Designing a minibinder against a bacterial Bro-N domain-containing protein

A tryptophan on one of the target's strands marked the edge of this site. Near it lay an arginine, followed by a stretch of phenylalanines, leucines and isoleucines from strands and helices. The target was a bacterial Bro-N domain-containing protein, possibly just one domain of it, and the binder was a helical chain of 84 residues. All structures and binding effects here were computed, and none was checked by experiment.

Target sequence: MKQELAIFEGFKIRRIYDEDTETWYFSVVDIIRVLTQQPDYQAARNYWKVLKNRIAKEGSQVVTNCNQLKMEASDGKKYKTDAADPETLLRLIQSVPSPKAEPTISR

Starting binder: MRELMESLIEFSRELSEEARKRKNLSPEEKRELEALFKSFERDLYALARIAGEDADGTVFGNAFLRFLIALYRLLNFLRRRRRQ

The binder laid its third helix across the site, with some contact from its first. Each round changed the baseline, meaning the best design so far. Replacements always refer to the binder, and target residues are identified as such.

Round 1. Tryptophan in place of Arg79 left predicted binding essentially unchanged. Late in the third helix, the arginine had rested against the target's Gln94 and hydrogen-bonded to its backbone. The tryptophan lay against target Glu102 instead, suggesting that the hydrogen bond was replaceable. The baseline stayed.

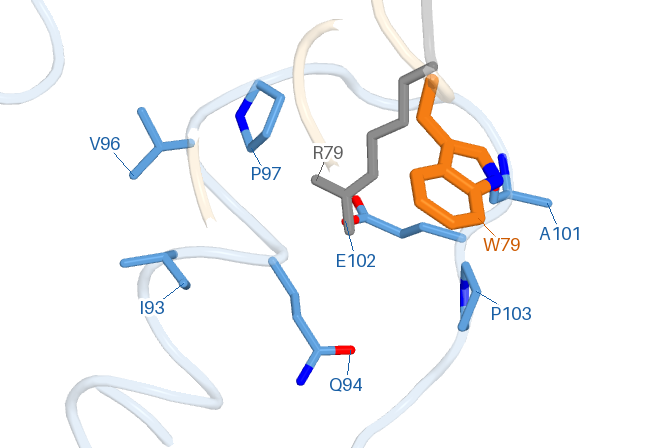
Tryptophan in place of Arg79 near target Gln94 and Glu102, with the old side chain gray, the new one orange and target residues blue. In every panel, a dashed line is a polar contact in that particular model; the description keeps to bonds found in a majority of the models.

Round 2. Glutamine in place of Phe67, tyrosine in place of Leu68 and glutamate in place of Tyr72 brought a large predicted loss. In the middle of the third helix, Phe67 had only grazed the target, but Leu68 had nestled among target Ile31, Leu89, Leu90 and Ile93, and Tyr72 had covered target Leu35, Ile93 and Val96. The variant could not be placed reliably. Extra bulk and charge probably suited this nonpolar surface poorly, though the replacements could not be judged separately.

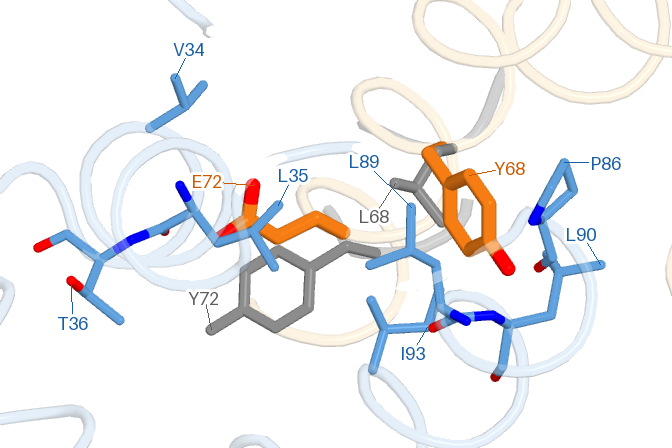
Glutamate in place of Tyr72 and tyrosine in place of Leu68, overlaid on the earlier design's pose near target Leu35, Leu90 and Ile93.

Round 3. With arginine in place of Phe64, the design scored far below the baseline. This third-helix ring had sat against the target's Phe26, Pro86, Leu89 and Leu90, and without it no trustworthy binding mode emerged. Burying a charge costs it its surrounding water, and these nonpolar neighbors probably offered little in return.

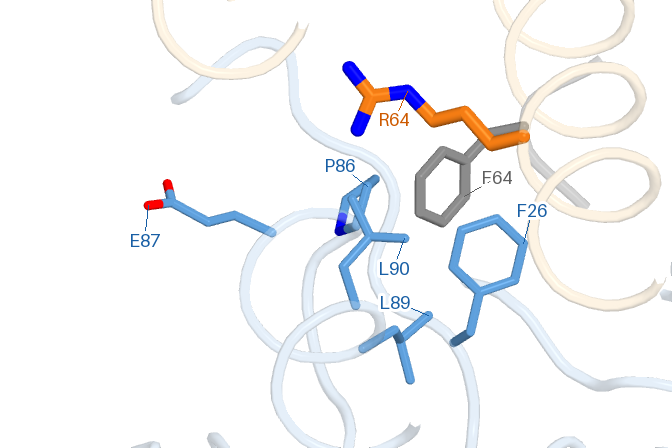
Arginine in place of Phe64, with target Phe26, Pro86, Leu89 and Leu90.

Round 4. Isoleucine in place of Leu4, proline in place of Leu68 and tyrosine in place of Arg79 reduced predicted binding. Pro68 still touched target Leu89 and Leu90 but no longer reached target Ile31 or Ile93, and the binder's Phe64 also lost contact with those leucines. Neither Ile4, in the first helix, nor Tyr79 held a lasting contact. Proline was the likeliest cause, being short and unable to donate a helical backbone hydrogen bond.

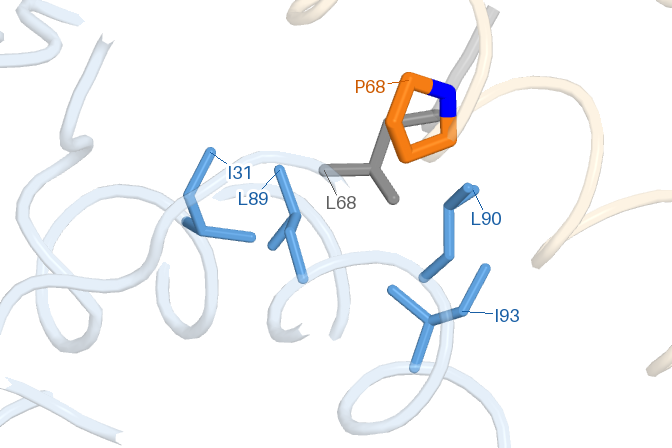
Proline in place of Leu68, with target Ile31, Leu89, Leu90 and Ile93.

Round 5. Lysine in place of Glu3 had a neutral predicted effect. Neither side chain, near the start of the first helix, engaged the target consistently, which probably explained why reversing the charge mattered so little. The baseline was retained.

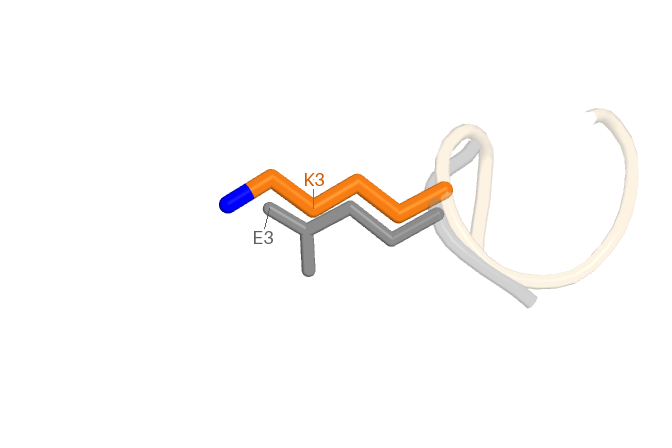
Lysine in place of Glu3, with no target residue near enough to be drawn.

Round 6. Tyrosine in place of Phe64, glutamine in place of Tyr72 and histidine in place of Asn76 were together computed to be strongly unfavorable. Tyr64 hydrogen-bonded to the backbone of target Pro86 but lost target Leu89 and Leu90. Gln72 kept target Leu35 while giving up Ile93 and Val96. Farther along the third helix, His76 formed a hydrogen bond to target Ser98. The new polar contacts apparently could not repay the lost nonpolar burial.

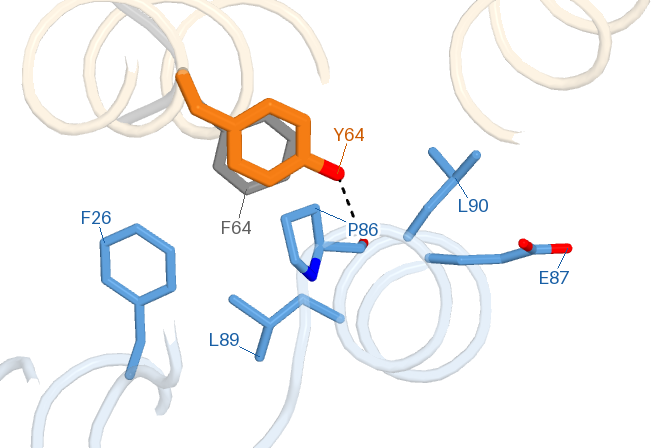
Tyrosine in place of Phe64, with target Phe26, Pro86, Leu89 and Leu90.

Round 7. Phenylalanine in place of Leu4 scored level with the baseline. The leucine had only brushed target Pro86 and Leu90, whereas the ring settled against both and against target Glu87. Added contact at this edge brought no evident benefit, and the leucine stayed.

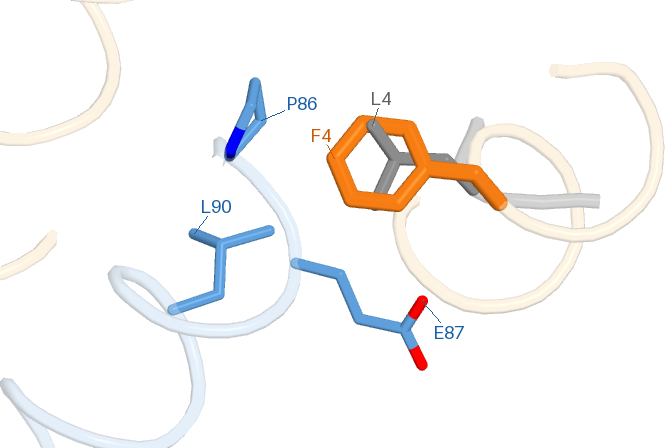
Phenylalanine in place of Leu4, with target Pro86, Glu87 and Leu90.

Round 8. Methionine in place of Phe60, isoleucine in place of Gly61 and glutamate in place of Arg73, all in the third helix, gave a predicted loss. Met60 lost the ring's faint contacts, while Ile61 pressed against target Arg15, Trp24 and Phe26. The binder's hydrogen bonds from Gly57 to target Trp24 and from Asn62 to target Arg15 disappeared, perhaps because isoleucine propped the helix away from the strands. Glu73 also gave up the salt bridge to target Glu9, offering a second explanation.

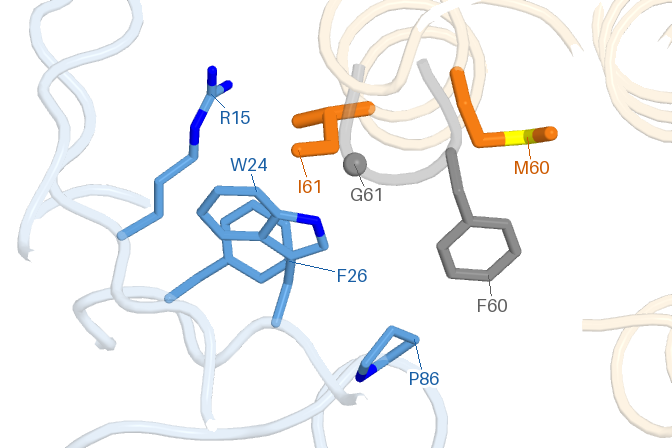
Isoleucine in place of Gly61 and methionine in place of Phe60, with target Arg15, Trp24, Phe26 and Pro86.

Round 9. Predicted binding was about the same with histidine in place of Arg80. Near the end of the third helix, the arginine had no stable partner and the histidine merely skimmed target Ala101. The position appeared peripheral, and the replacement was not kept.

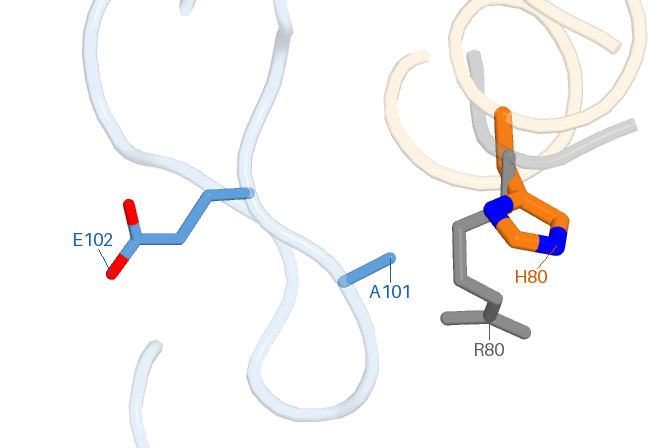
Histidine in place of Arg80, with target Ala101 and Glu102.

Round 10. Tyrosine in place of Leu65 caused a large predicted loss. From the third helix, the leucine had fitted against target Ile13 and Phe26. The tyrosine instead met target Ala6 and Phe8 and hydrogen-bonded to the backbone of target Ile7. The whole binder shifted, breaking contacts from Gly57 to target Trp24 and from Leu68 to target Leu89. The ring was probably a poor fit for a space that suited leucine.

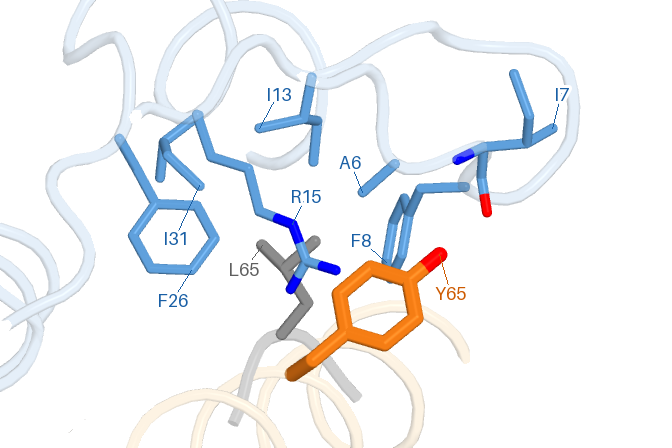
Tyrosine in place of Leu65, with target Ala6, Ile7, Phe8, Ile13 and Phe26.

Round 11. Aspartate in place of Asn62, tyrosine in place of Leu75 and glutamate in place of Arg79 improved predicted binding. Early in the third helix, Asp62 turned a hydrogen bond with target Arg15 into a salt bridge, and the binder's Gly61 gained a backbone hydrogen bond to that arginine. Tyr75 leaned on target Gln94, where the leucine had touched Ile93, and Glu79 found no regular partner. Charge pairing was a plausible contributor, but no replacement was tested alone. All three entered the baseline.

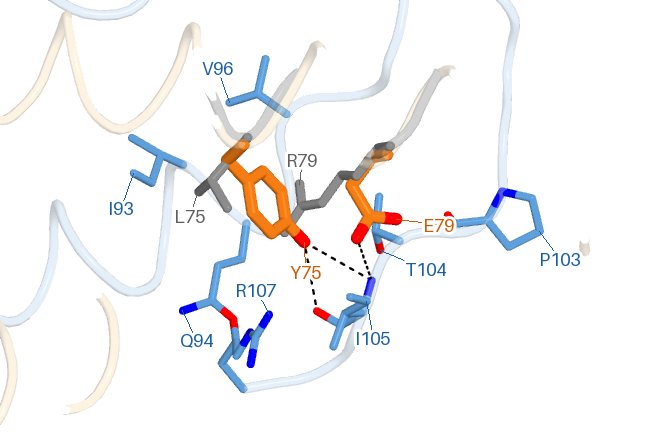
Glutamate in place of Arg79 and tyrosine in place of Leu75, with target Ile93, Gln94 and Val96.

Round 12. Phenylalanine in place of Leu71 produced a predicted gain and was carried forward. This third-helix position kept its contact with target Ile93 and now reached Gln94 as well. The binder's Phe11 gained contact with target Leu90 and Arg91, and Leu68 with target Leu90. The ring seemed to fill out the packing against this target helix, and as a lone replacement it could be credited directly.

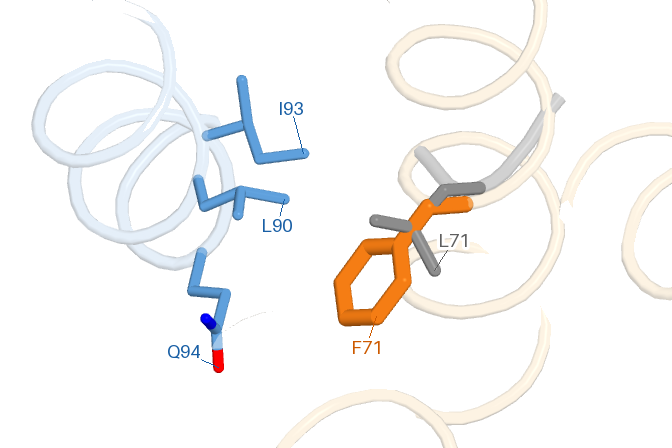
Phenylalanine in place of Leu71, with target Leu90, Ile93 and Gln94.

Round 13. Threonine in place of Ser7 made no appreciable difference to predicted binding. The first-helix serine had hydrogen-bonded to target Glu87, while the threonine simply rested against it. Such a bond competes with water and may have been worth little. Serine remained.

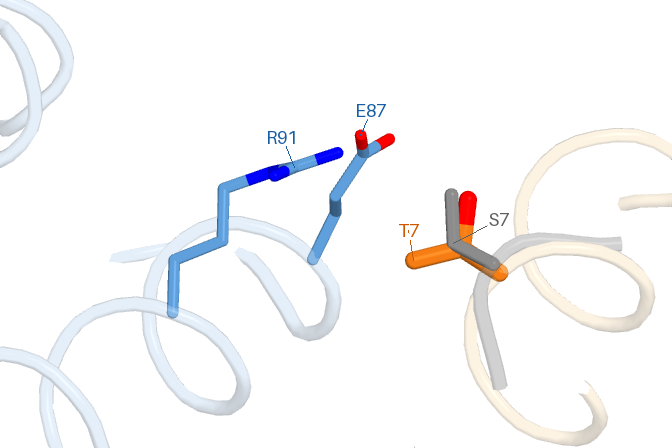
Threonine in place of Ser7, with target Glu87 and Arg91.

Round 14. For isoleucine in place of Ser7, valine in place of Arg73 and glutamine in place of Glu79, the predicted effect was negative. Ile7 touched target Glu87 without a hydrogen bond, and position 79 remained unengaged. Val73 could not pair with target Glu9, and the binder's Phe64 and Ile69 lost target Leu90 and Val34, respectively. As in round 8, the missing salt bridge was a reasonable suspect, though never isolated.

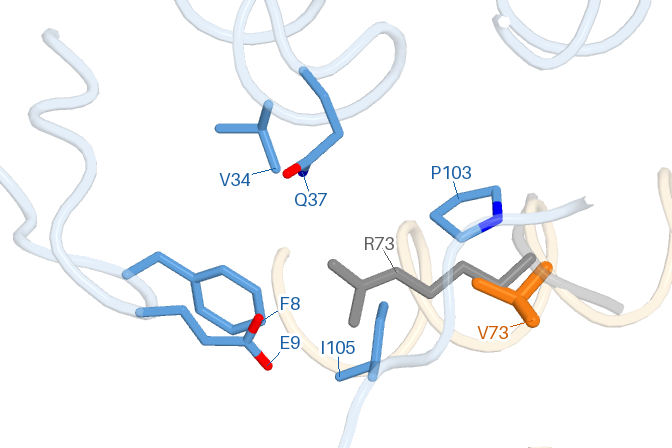
Valine in place of Arg73, with target Phe8, Glu9, Val34 and Gln37.

Round 15. A design with valine in place of Leu8, alanine in place of Arg66 and alanine in place of Asn76 scored above the baseline and succeeded it. In the first helix, Val8 kept the contact with target Leu90. In the third, Ala66 largely withdrew from target Phe8, which the binder's Leu65 now reached. Ala76 stayed against target Ser98 but lacked the hydrogen bond that asparagine had by then formed. The contacts did not clearly explain the gain, although alanine's preference for helices may have helped.

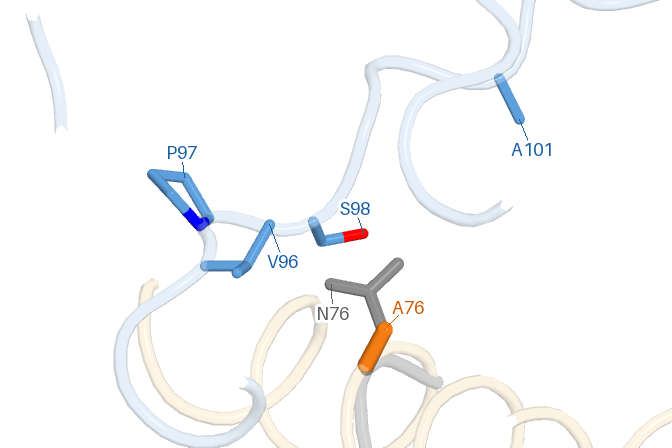
Alanine in place of Asn76, with target Val96, Pro97, Ser98 and Ala101.

Round 16. Leucine in place of Phe11, tyrosine in place of Asp62 and valine in place of Leu65 sharply reduced predicted binding. Leu11, in the first helix, kept target Leu90 but lost Arg91. Tyr62 turned to target Phe8, and both the salt bridge and Gly61's hydrogen bond to target Arg15 vanished. Val65 traded target Ile13 for Phe26 and Ile31. Disruption along the target's strands probably mattered, but the blame could not be divided.

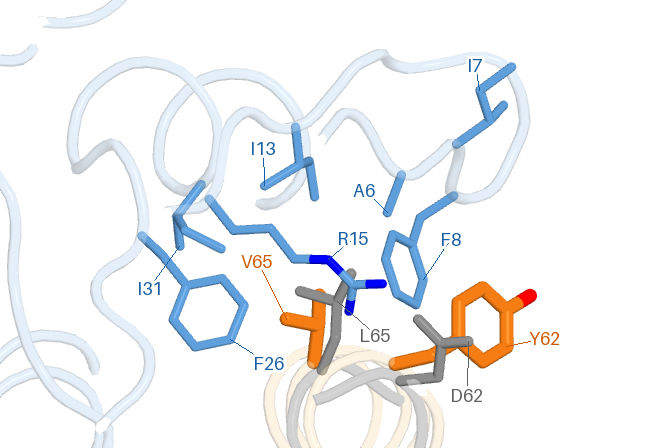
Valine in place of Leu65 and tyrosine in place of Asp62, with target Phe8, Ile13, Arg15 and Phe26.

Round 17. Aspartate in place of Leu65, valine in place of Ile69 and tryptophan in place of Phe71 were computed to be unfavorable. Asp65 formed a salt bridge with target Arg15 but lost target Phe8. Val69, one helical turn along, preserved the contacts with target Phe8 and Val34, while Trp71 lost the phenylalanine's contact with target Leu90. A charge in leucine's largely nonpolar surroundings may have cost more than the salt bridge returned.

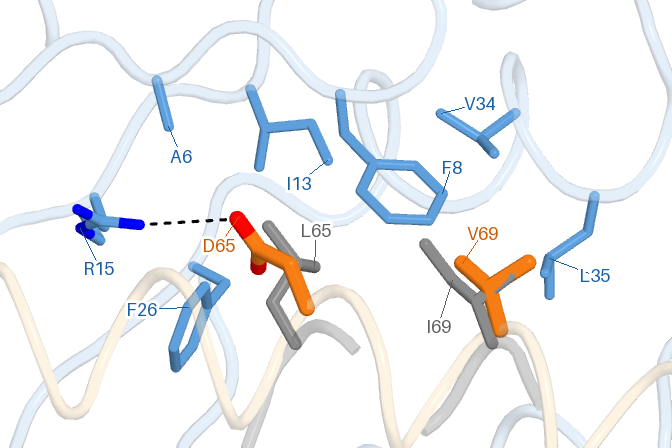
Aspartate in place of Leu65 and valine in place of Ile69, with target Phe8, Ile13, Arg15 and Val34.

Round 18. Threonine in place of Ser7, lysine in place of Phe11 and proline in place of Gly57 left predicted binding roughly where it was. This time Thr7 kept the hydrogen bond to target Glu87. Lys11 gave up the ring's packing and brought a like charge near target Arg91. At the start of the third helix, where proline is usually tolerated, Pro57 retained the backbone hydrogen bond to target Trp24 and lay against both it and Tyr17. Opposing effects may have cancelled, and the baseline stood.

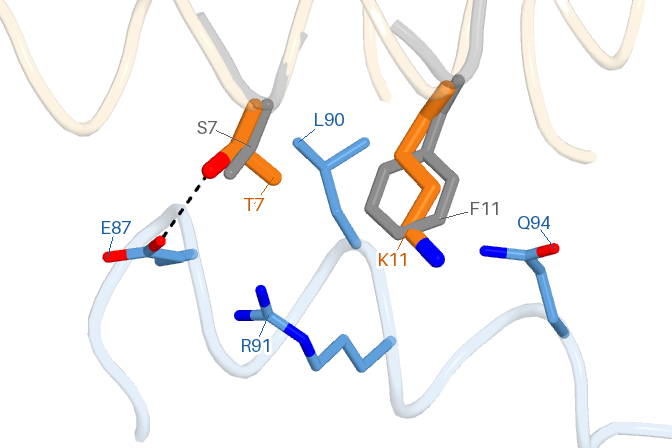
Threonine in place of Ser7 and lysine in place of Phe11, with target Glu87, Leu90 and Arg91.

The best design overall came from round 15. It carried Val8, Asp62, Ala66, Phe71, Tyr75, Ala76 and Glu79, showed a large predicted gain over the start, and had a confidently modeled interface.

Final binder: MRELMESVIEFSRELSEEARKRKNLSPEEKRELEALFKSFERDLYALARIAGEDADGTVFGDAFLAFLIAFYRLYAFLERRRRQ

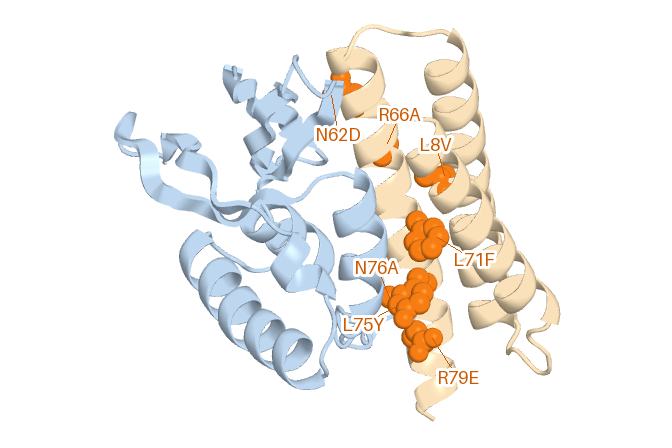
The final complex, with the target pale blue, the binder pale orange and side chains that differ from the start as orange spheres.

The predictions favored a binder whose third helix covered the target's nonpolar surface with closely fitting side chains. The clearest single-replacement evidence supported phenylalanine at 64, against target Phe26, Pro86 and Leu89; leucine at 65, against target Phe8 and Ile13; and phenylalanine at 71, against target Leu90, Ile93 and Gln94. Combined replacements also pointed to keeping Leu68 and Tyr72, which both met target Ile93.

Around that core, the favored design paired Asp62 with target Arg15 and Arg73 with target Glu9, kept a glycine at 61 close to the strands, and set Tyr75 against target Gln94. Alanine sufficed at 66 and 76, while positions 3, 4, 7, 79 and 80 tolerated some change. The predictions argued against charge in the nonpolar core, extra bulk at 61 or 65, proline in mid-helix, and trading buried packing for new polar contacts.